A nanobody against a putative pterin-4-alpha-carbinolamine dehydratase

A helical surface that mixes charged and hydrophobic side chains poses a double problem: a binder must cover the greasy parts while giving partners to the polar groups it takes out of water. Here the surface belongs to a putative pterin-4-alpha-carbinolamine dehydratase from Verrucomicrobiota, and the binder is a 126-residue nanobody.

Target sequence: MACLAPITNGMIDSMTNTDAVSPSELAGFLETCSGWSQKESEICRTFQFQTFLKAIDFVQAVARVAEEAGHHPDISVHYNKVTLSLMTHSKGCLTTADFEVARRLNELVS

Starting nanobody: EVQLVESGGGLVQAGDSLRLSCTASGRTYGIYAYAWFRQAPGKEREFVSVIRSLVDKTDYADSVRGRFSISADSAKNTVYLQMNSLKPEDTAVYYCAVTTKPLGLKYYTPENYFHWGQGTQVTVSS

Computed backbone of the complex, before any changes:
Amino acid sequence: MACLAPITNGMIDSMTNTDAVSPSELAGFLETCSGWSQKESEICRTFQFQTFLKAIDFVQAVARVAEEAGHHPDISVHYNKVTLSLMTHSKGCLTTADFEVARRLNELVS
Amino acid sequence: EVQLVESGGGLVQAGDSLRLSCTASGRTYGIYAYAWFRQAPGKEREFVSVIRSLVDKTDYADSVRGRFSISADSAKNTVYLQMNSLKPEDTAVYYCAVTTKPLGLKYYTPENYFHWGQGTQVTVSS
Repeated sequence: MACLAPITNGMIDSMTNTDAVSPSELAGFLETCSGWSQKESEICRTFQFQTFLKAIDFVQAVARVAEEAGHHPDISVHYNKVTLSLMTHSKGCLTTADFEVARRLNELVS
Repeated sequence: EVQLVESGGGLVQAGDSLRLSCTASGRTYGIYAYAWFRQAPGKEREFVSVIRSLVDKTDYADSVRGRFSISADSAKNTVYLQMNSLKPEDTAVYYCAVTTKPLGLKYYTPENYFHWGQGTQVTVSS
């Protein structure tokens, strides 16, 4: 994954951002952090609850984690399902901040 | 804020059962866990059981696992602790506690609970 403009020759190598996660870091994260998958330049997970009200309580817990971290997922609610999507928008890519927030979000349901 | 009232304590014989209740009132939304703690004379408050509200997952201290059962009735904002096969070592004041902070796996520590009941005495004679 690249955080910079898509210039393929040489420029990608010289513009590799130390903040951007490597392919091996992403693979390790997806293997160890349950339920998350990659979609383009984002990581996503859908959480399902027994009731709509529990899903809303979860959304409020997500909001508190995101505010504390200074790093916010996209949140989509469909009845009792909540889909969270993370990337580092200021960088245009995934960073370790996305992984740390995702781990904290998994703790809410573990 | 949230208020918690425990009930159901008393004096029983070893081997008996008791059911404790904890009813929450006031601000009851955004509660992420209900827990029972207990404190015997001269001892530190210790974790007994927890029910996590988002996923209805329960856990127990090793000393009570298999004998105690925690459950919730969301319609009544009430949690219960069913205590079976009671032993003299279970004698303590039992406290209900809640957290309004999403804790993940840190639910064993009393310092992570911000609202507490006044406690109910359980005495188990031999």

All structures are predicted, and every effect comes from comparing computed interfaces, with nothing measured. Numbering runs sequentially along each chain, without an antibody scheme. Residues are the binder's unless labelled as the target's. Each trial modifies the parent sequence, meaning the best design so far.

Trial 1. Y32R+S53T+L54I alters CDR1 and CDR2. Tyr32 lies against target Asp57 and Ala61 and hydrogen-bonds to their backbone, the Ser53 backbone bonds to target Lys54, and Leu54 rests on target Asp57, Phe58 and Leu108. The predicted interaction suffers badly. No reliable pose emerges, and with three contacts disturbed together, the blame cannot be assigned.

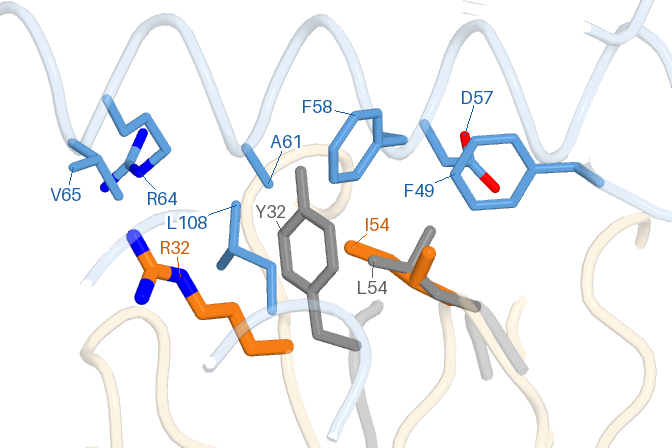
L54I and Y32R near target Asp57, Phe58, Ala61 and Leu108, with old side chains gray, new ones orange and target residues blue. Dashes in these pictures mark polar contacts in a single prediction; a bond that most other predictions lack is treated as absent in the text.

Trial 2. G30S+K57D replaces Gly30, which grazes target Asp57, and Lys57, which leans on target Ser110. Once the pair is introduced, the modelled interaction weakens sharply, leaving no trustworthy placement. Ser110 ends the modelled target chain, so an aspartate might be repelled by its terminal carboxylate.

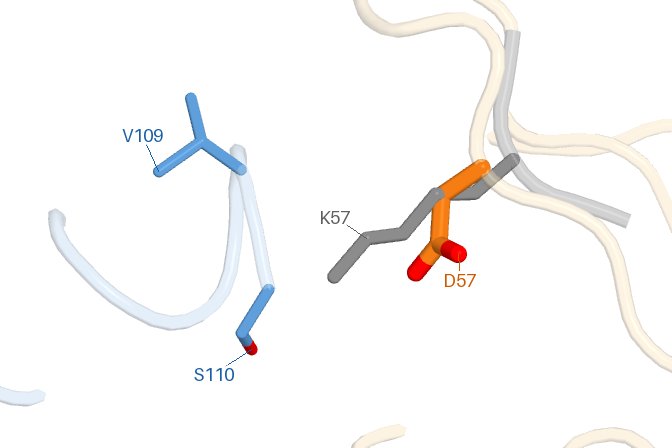
K57D beside target Val109 and Ser110.

Trial 3. L54H+K57T changes the leucine covering target Phe58 and the lysine beside target Ser110. Computed scoring places the variant far below the parent sequence, and its pose is uncertain. Histidine may be too polar for the leucine's site, and threonine too short to replace the lysine.

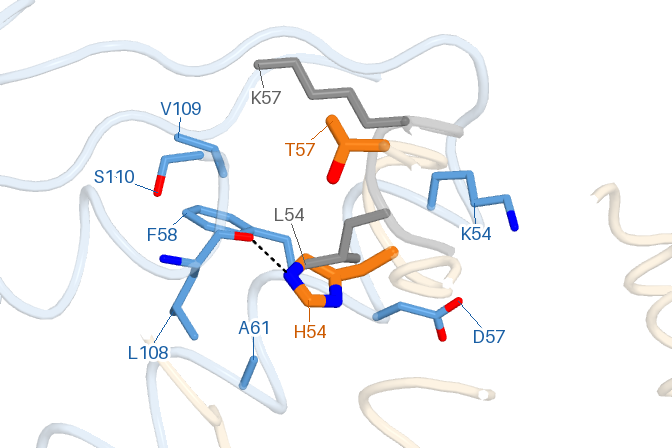
L54H and K57T with target Asp57, Phe58, Leu108 and Ser110.

Trial 4. S53Y+D56S changes two partners of target Lys54: Ser53, bonded through its backbone, and Asp56, which forms a salt bridge. The predicted interaction suffers greatly, with no dependable structure. Serine cannot supply the negative charge, and tyrosine may crowd the loop.

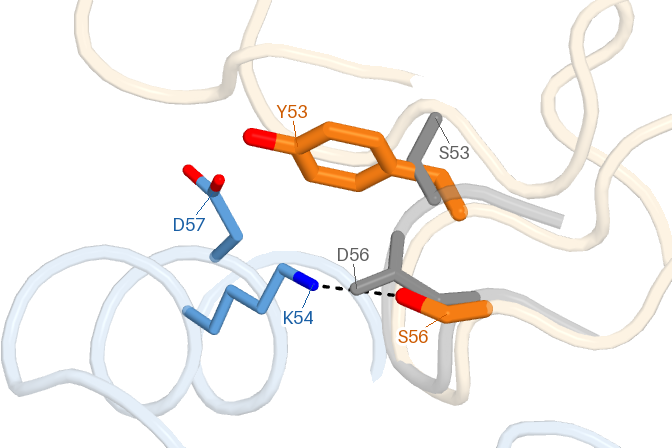
S53Y and D56S near target Lys54 and Asp57.

Trial 5. Y32Q+G104H removes the ring lying on target Asp57 and Ala61 and enlarges a CDR3 glycine that only brushes target Glu107. With these replacements, the computed interaction becomes much weaker, and the binder finds no convincing position. Glutamine can hydrogen-bond but probably cannot reproduce the ring's broad contact. Losing glycine's flexibility may also matter.

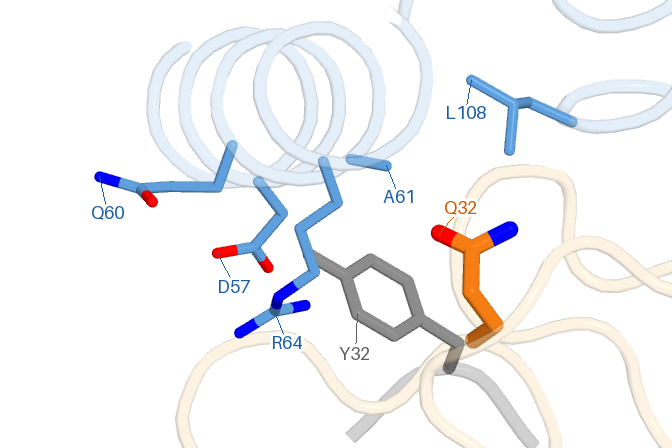
Y32Q among target Asp57, Gln60, Ala61 and Arg64.

Trial 6. L54R+P102F replaces Leu54, over target Phe58, and Pro102, which sits against target Ala61 and Arg64. The prediction puts this variant far beneath the parent sequence, without a credible pose. Arginine would bring charge into a largely hydrophobic spot, while phenylalanine gives up proline's compactness and rigidity.

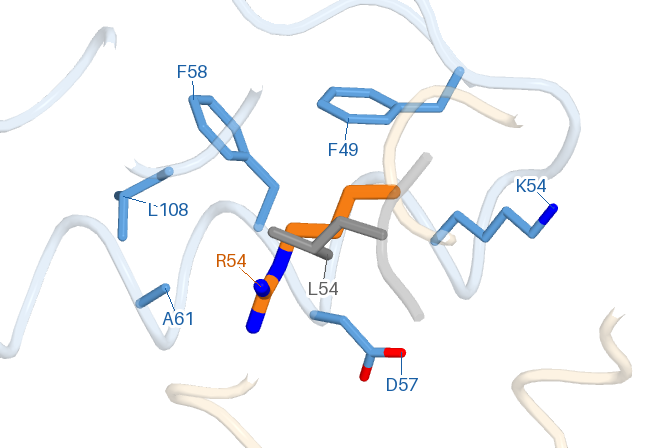
L54R near target Phe49, Asp57, Phe58 and Leu108.

Trial 7. R52D+K101Q changes Arg52, hydrogen-bonded to the backbone of target Glu107 and Ser110, and Lys101, at the edge of target Arg64. The modelled interaction suffers severely, and the arrangement is unresolved. Backbone carbonyls at the end of a helix welcome donors such as arginine, so a short, negative aspartate is a plausible mismatch.

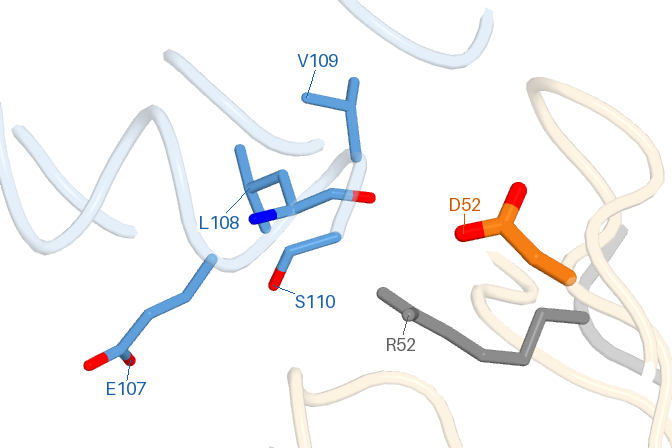
R52D beside target Glu107, Leu108, Val109 and Ser110.

Trial 8. L103Y+K106H alters two CDR3 residues that have no persistent target contact. Once they are replaced, the predicted interaction strengthens, and this variant becomes the parent sequence. Tyr103 lies on target Val65 and Leu108 and hydrogen-bonds to target Glu68. His106 makes no lasting contact, while framework Ser74 gains a bond to target Lys54. Tyrosine's ring and hydroxyl seem suited to this mixed patch, although neither replacement is tested alone.

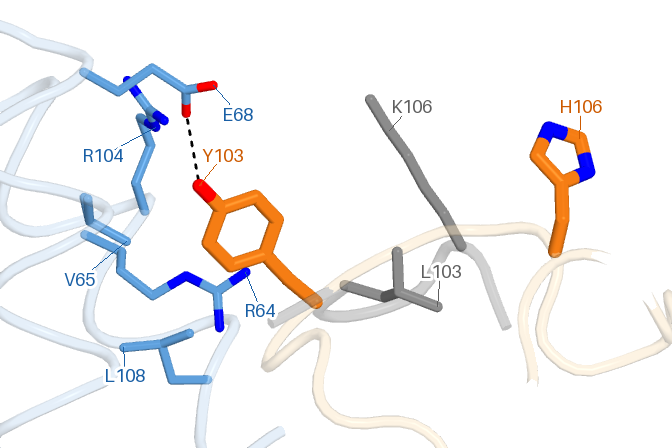
L103Y and K106H with target Arg64, Val65, Glu68 and Leu108.

Trial 9. V55T+Y103L puts a hydroxyl on the residue touching target Val109 and removes the tyrosine reaching target Val65, Glu68 and Leu108. Computed scoring places it below the parent sequence. Thr55 still meets target Val109, but Leu103 has no stable partner. Gly30, whose backbone bonds to target Asp57 in the parent sequence, loses that link, and Tyr32 leaves the same residue for target Leu108. The binder appears to shift, and either replacement could be responsible.

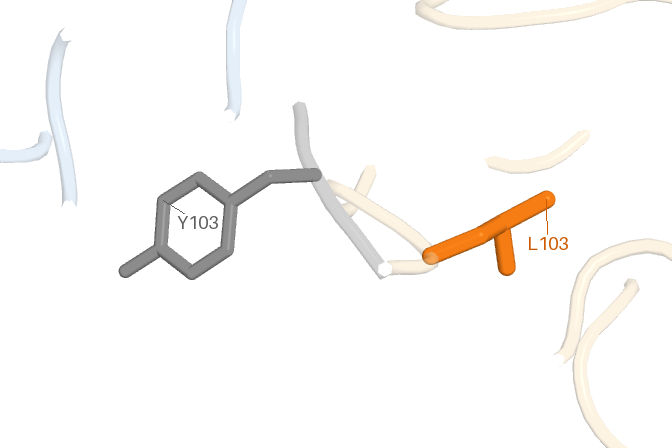
Y103L with the parent laid onto the variant's pose and no target residue near enough to draw.

Trial 10. Y32N+K101W replaces the tyrosine on target Asp57 and Ala61 and the lysine that skims target Arg64. The predicted interaction suffers heavily, with no reliable docking. Asparagine is probably too short to reach as tyrosine does, and tryptophan's bulk may add to the trouble.

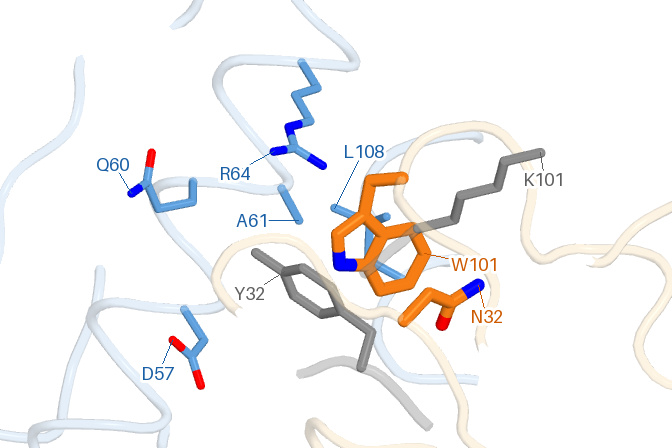
Y32N and K101W near target Asp57, Ala61 and Arg64.

Trial 11. I31K+D56G changes Ile31, which has no regular partner, and Asp56, paired with target Lys54. Once both are introduced, the modelled interaction weakens greatly. Neither new residue holds a contact. Tyr29 picks up target Gln60, but Gly30 and Tyr32 release target Asp57. The salt bridge may therefore help to position the neighbouring loop as well.

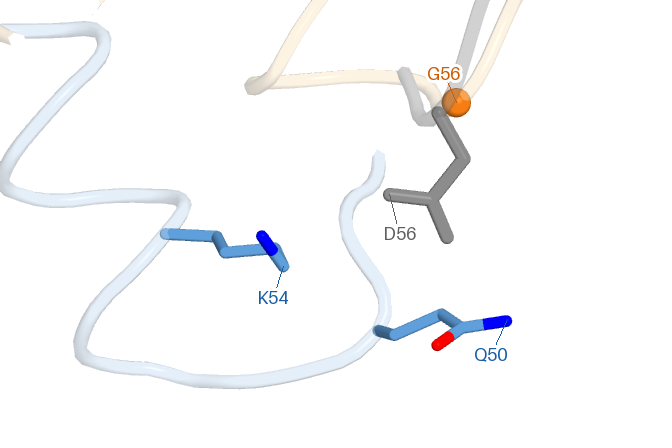
D56G beside target Gln50 and Lys54.

Trial 12. Y29N+K101Q+P102Y replaces Tyr29 and Lys101, in marginal contact with target Asp57 and Arg64 respectively, and Pro102, seated on target Ala61 and Arg64. The variant's predicted standing is far below the parent sequence, and its pose is doubtful. As in trial 6, an aromatic ring may not fit the proline's place.

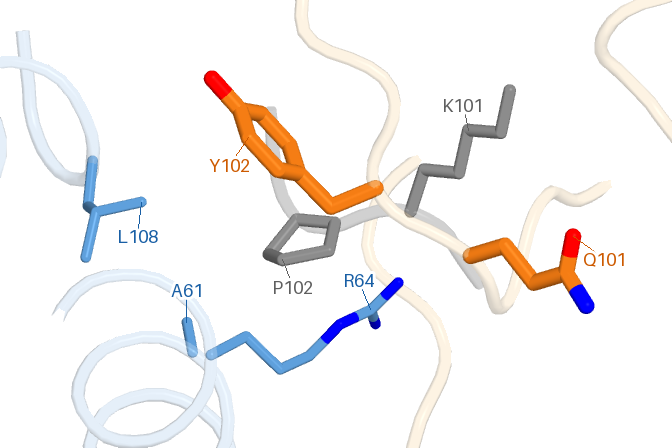
P102Y and K101Q near target Ala61, Arg64 and Leu108, with the variant laid onto the earlier design's pose.

Trial 13. Y29N+L54F changes the tyrosine grazing target Asp57 and the leucine now resting on target Asp57 and Phe58. The computed interaction suffers badly, and no clear binding mode appears. Phenylalanine preserves hydrophobicity, so shape may matter at position 54, although Y29N also features in the preceding loss.

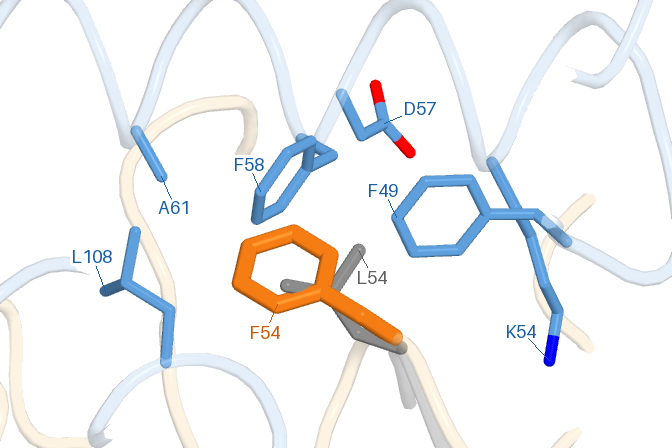
L54F among target Phe49, Asp57, Phe58 and Leu108.

Trial 14. Y32R+L54Y replaces two residues that both lie against target Asp57, with Tyr32 also covering target Ala61 and Leu54 target Phe58. With this pair in place, the predicted interaction weakens drastically, leaving the pose undetermined. An arginine near an aspartate might look attractive, but it probably cannot make up for disturbed packing.

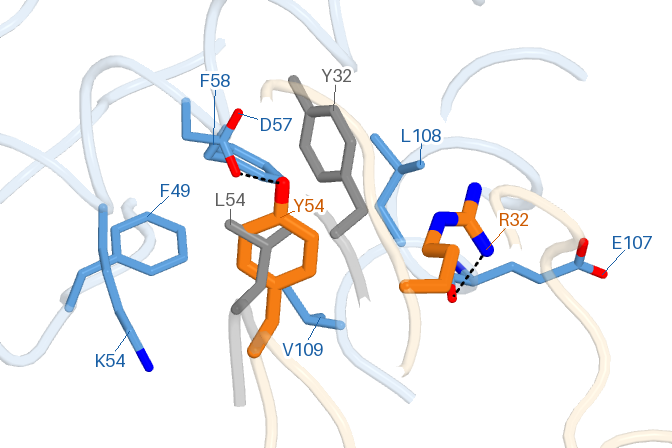
L54Y and Y32R with target Phe49, Asp57, Phe58 and Leu108.

Trial 15. G30A+Y103L adds a methyl group to the glycine bonded to target Asp57 and removes the tyrosine spanning target Val65, Glu68 and Leu108. Computed scoring places it about level with the parent sequence, which is retained. Ala30 trades the hydrogen bond for packing on target Asp57, and Leu103 now nestles against target Val65, Arg104, Glu107 and Leu108. Tyrosine thus seems dispensable here, which casts some suspicion on V55T in trial 9.

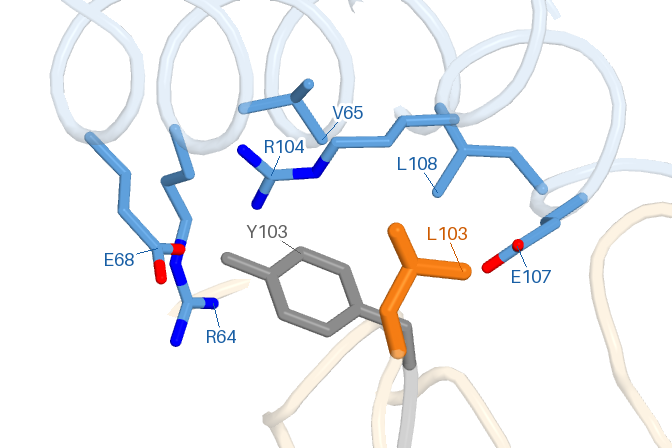
Y103L among target Val65, Glu68, Arg104, Glu107 and Leu108.

Trial 16. L54I+D56N reshapes the leucine on target Asp57 and Phe58 and neutralizes the partner of target Lys54. The predicted interaction suffers greatly. Ile54 touches target Phe49 and Phe58, Asn56 holds nothing, and Tyr103 gains target Arg104. Gly30 and Tyr32 again lose target Asp57. Asparagine is about the size of aspartate, so the resemblance to trial 11 suggests that charge matters, though isoleucine may contribute.

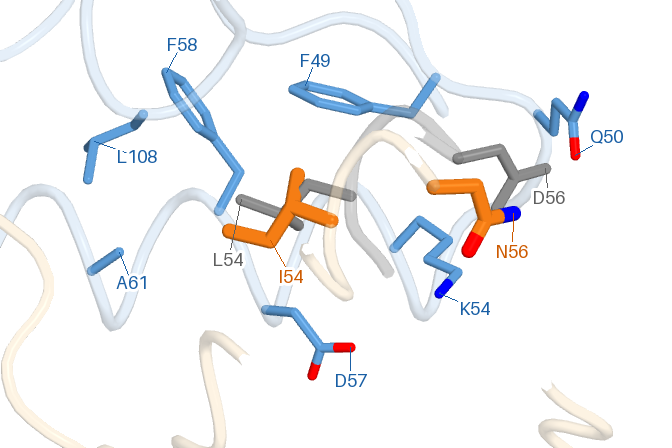
L54I and D56N near target Phe49, Lys54, Asp57 and Phe58.

Trial 17. S53T+L105I modifies Ser53, whose backbone bonds to target Lys54, and Leu105, which has no consistent contact. Once these are introduced, the modelled interaction strengthens, and both pass into the parent sequence. Thr53 keeps the backbone bond, Ile105 remains unengaged, and Ser74 loses its bond to target Lys54. The contacts do not explain the gain. It does suggest that S53T is not the main problem in trial 1.

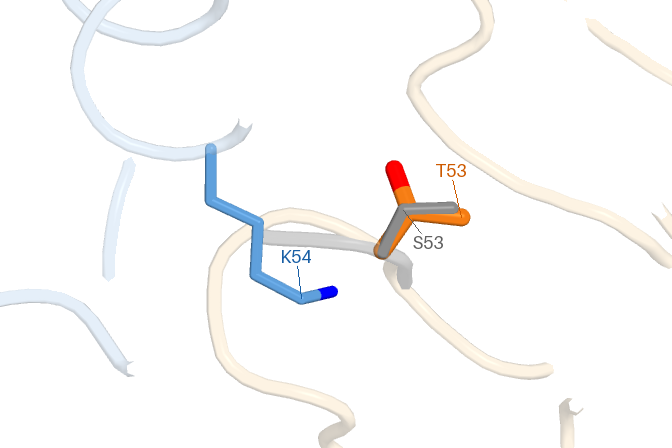
S53T beside target Lys54.

Trial 18. K101D+Y103R+Y107S changes Lys101, marginally touching target Arg64; Tyr103, lying on target Arg64, Val65, Glu68 and Leu108 and bonded to that glutamate; and Tyr107, which has no settled partner. The prediction places it above the parent sequence, and all three replacements are carried forward. Asp101 forms a salt bridge with target Arg64, and Arg103 forms one with target Glu68 while lying against the like-charged target Arg64. Ser107 stays unengaged. Val55 gains target Phe49, Ile105 gains target Leu108, and His106 bonds to the backbone of target Glu107 as Arg52 lets go of it. Complementary charges probably help, with Asp101 perhaps offsetting the repulsion between the arginines, but no replacement is isolated.

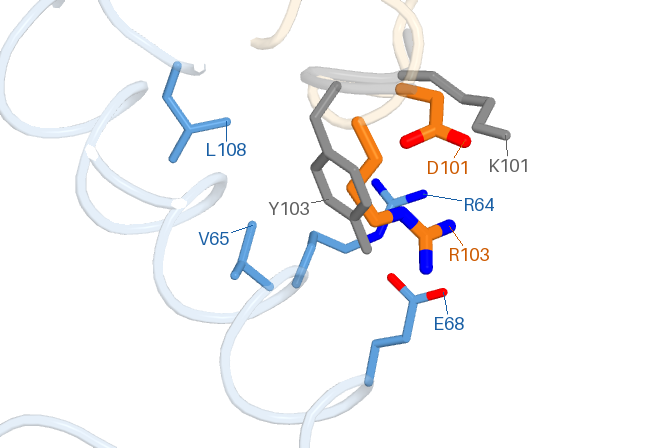
Y103R and K101D with target Arg64, Val65, Glu68 and Leu108.

Trial 19. L54V+D101A+R103F shortens the leucine on target Asp57 and Phe58 and removes the salt bridges to target Arg64 and Glu68. The predicted interaction suffers severely. Val54 keeps the leucine's partners and adds target Phe49, which Val55 loses. Ala101 merely touches target Arg64, Phe103 finds no stable contact, and Pro102 gains target Val65. Tyr32 moves from target Asp57 to target Leu108. The added hydrophobic contacts apparently cannot compensate for the lost charge pairs and displaced tyrosine.

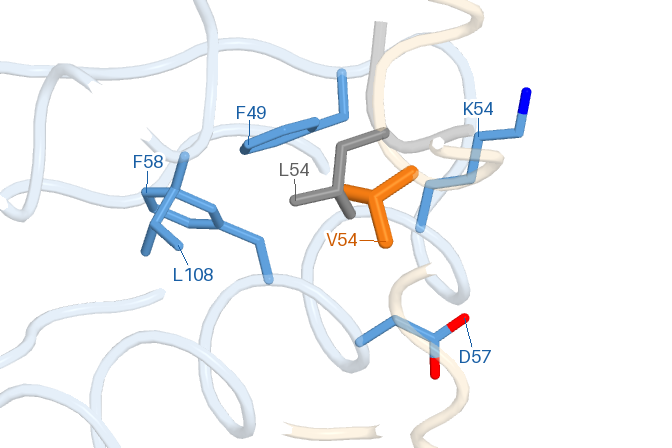
L54V among target Phe49, Asp57, Phe58 and Leu108.

The best design is that of trial 18, which differs from the start by S53T+K101D+L103R+L105I+K106H+Y107S. It is predicted to bind far better than the starting nanobody, and its interface is modelled with confidence.

Final nanobody: EVQLVESGGGLVQAGDSLRLSCTASGRTYGIYAYAWFRQAPGKEREFVSVIRTLVDKTDYADSVRGRFSISADSAKNTVYLQMNSLKPEDTAVYYCAVTTDPRGIHSYTPENYFHWGQGTQVTVSS

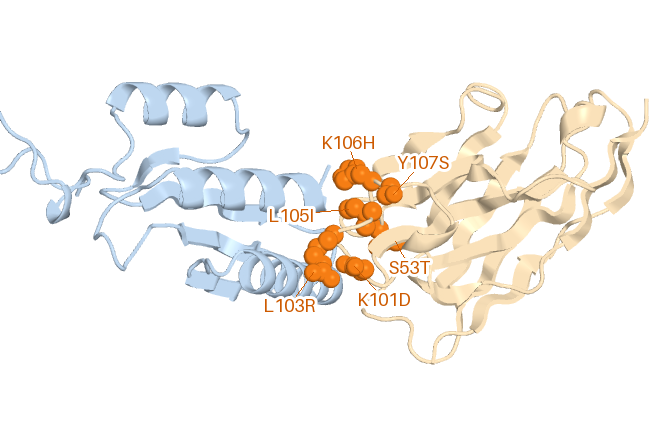
The whole final complex, with the target pale blue, the binder pale orange and side chains that differ from the start as orange spheres.

For this target, the predictions favor a compact hydrophobic centre bordered by matched charges, although grouped replacements leave each position's share uncertain. The centre consists of Leu54 on target Asp57 and Phe58, Val55 on target Phe49 and Val109, Pro102 on target Ala61 and Arg64, and Ile105 on target Leu108. Tyr32 supplies a ring and a hydrogen bond against the target helix, joined at target Asp57 by the Gly30 backbone.

Around this centre, the models favor an acid at position 56 for target Lys54, which also bonds to the Thr53 backbone. They prefer an acid at 101 for target Arg64 together with arginine at 103 for target Glu68, though tyrosine or leucine can serve at 103 in some settings. Arg52, Lys57 and His106 meet the end of the target chain, around its Glu107 and Ser110, with side chains able to donate hydrogen bonds.

The predictions argue against removing the charge at 56, putting acids at 52 or 57, or placing aromatic rings at 53 or 102. Above all, they favor keeping Tyr32 and Leu54: every variant that replaces either fares far worse in the models, even when the new side chain at 54 is as similar as isoleucine or valine.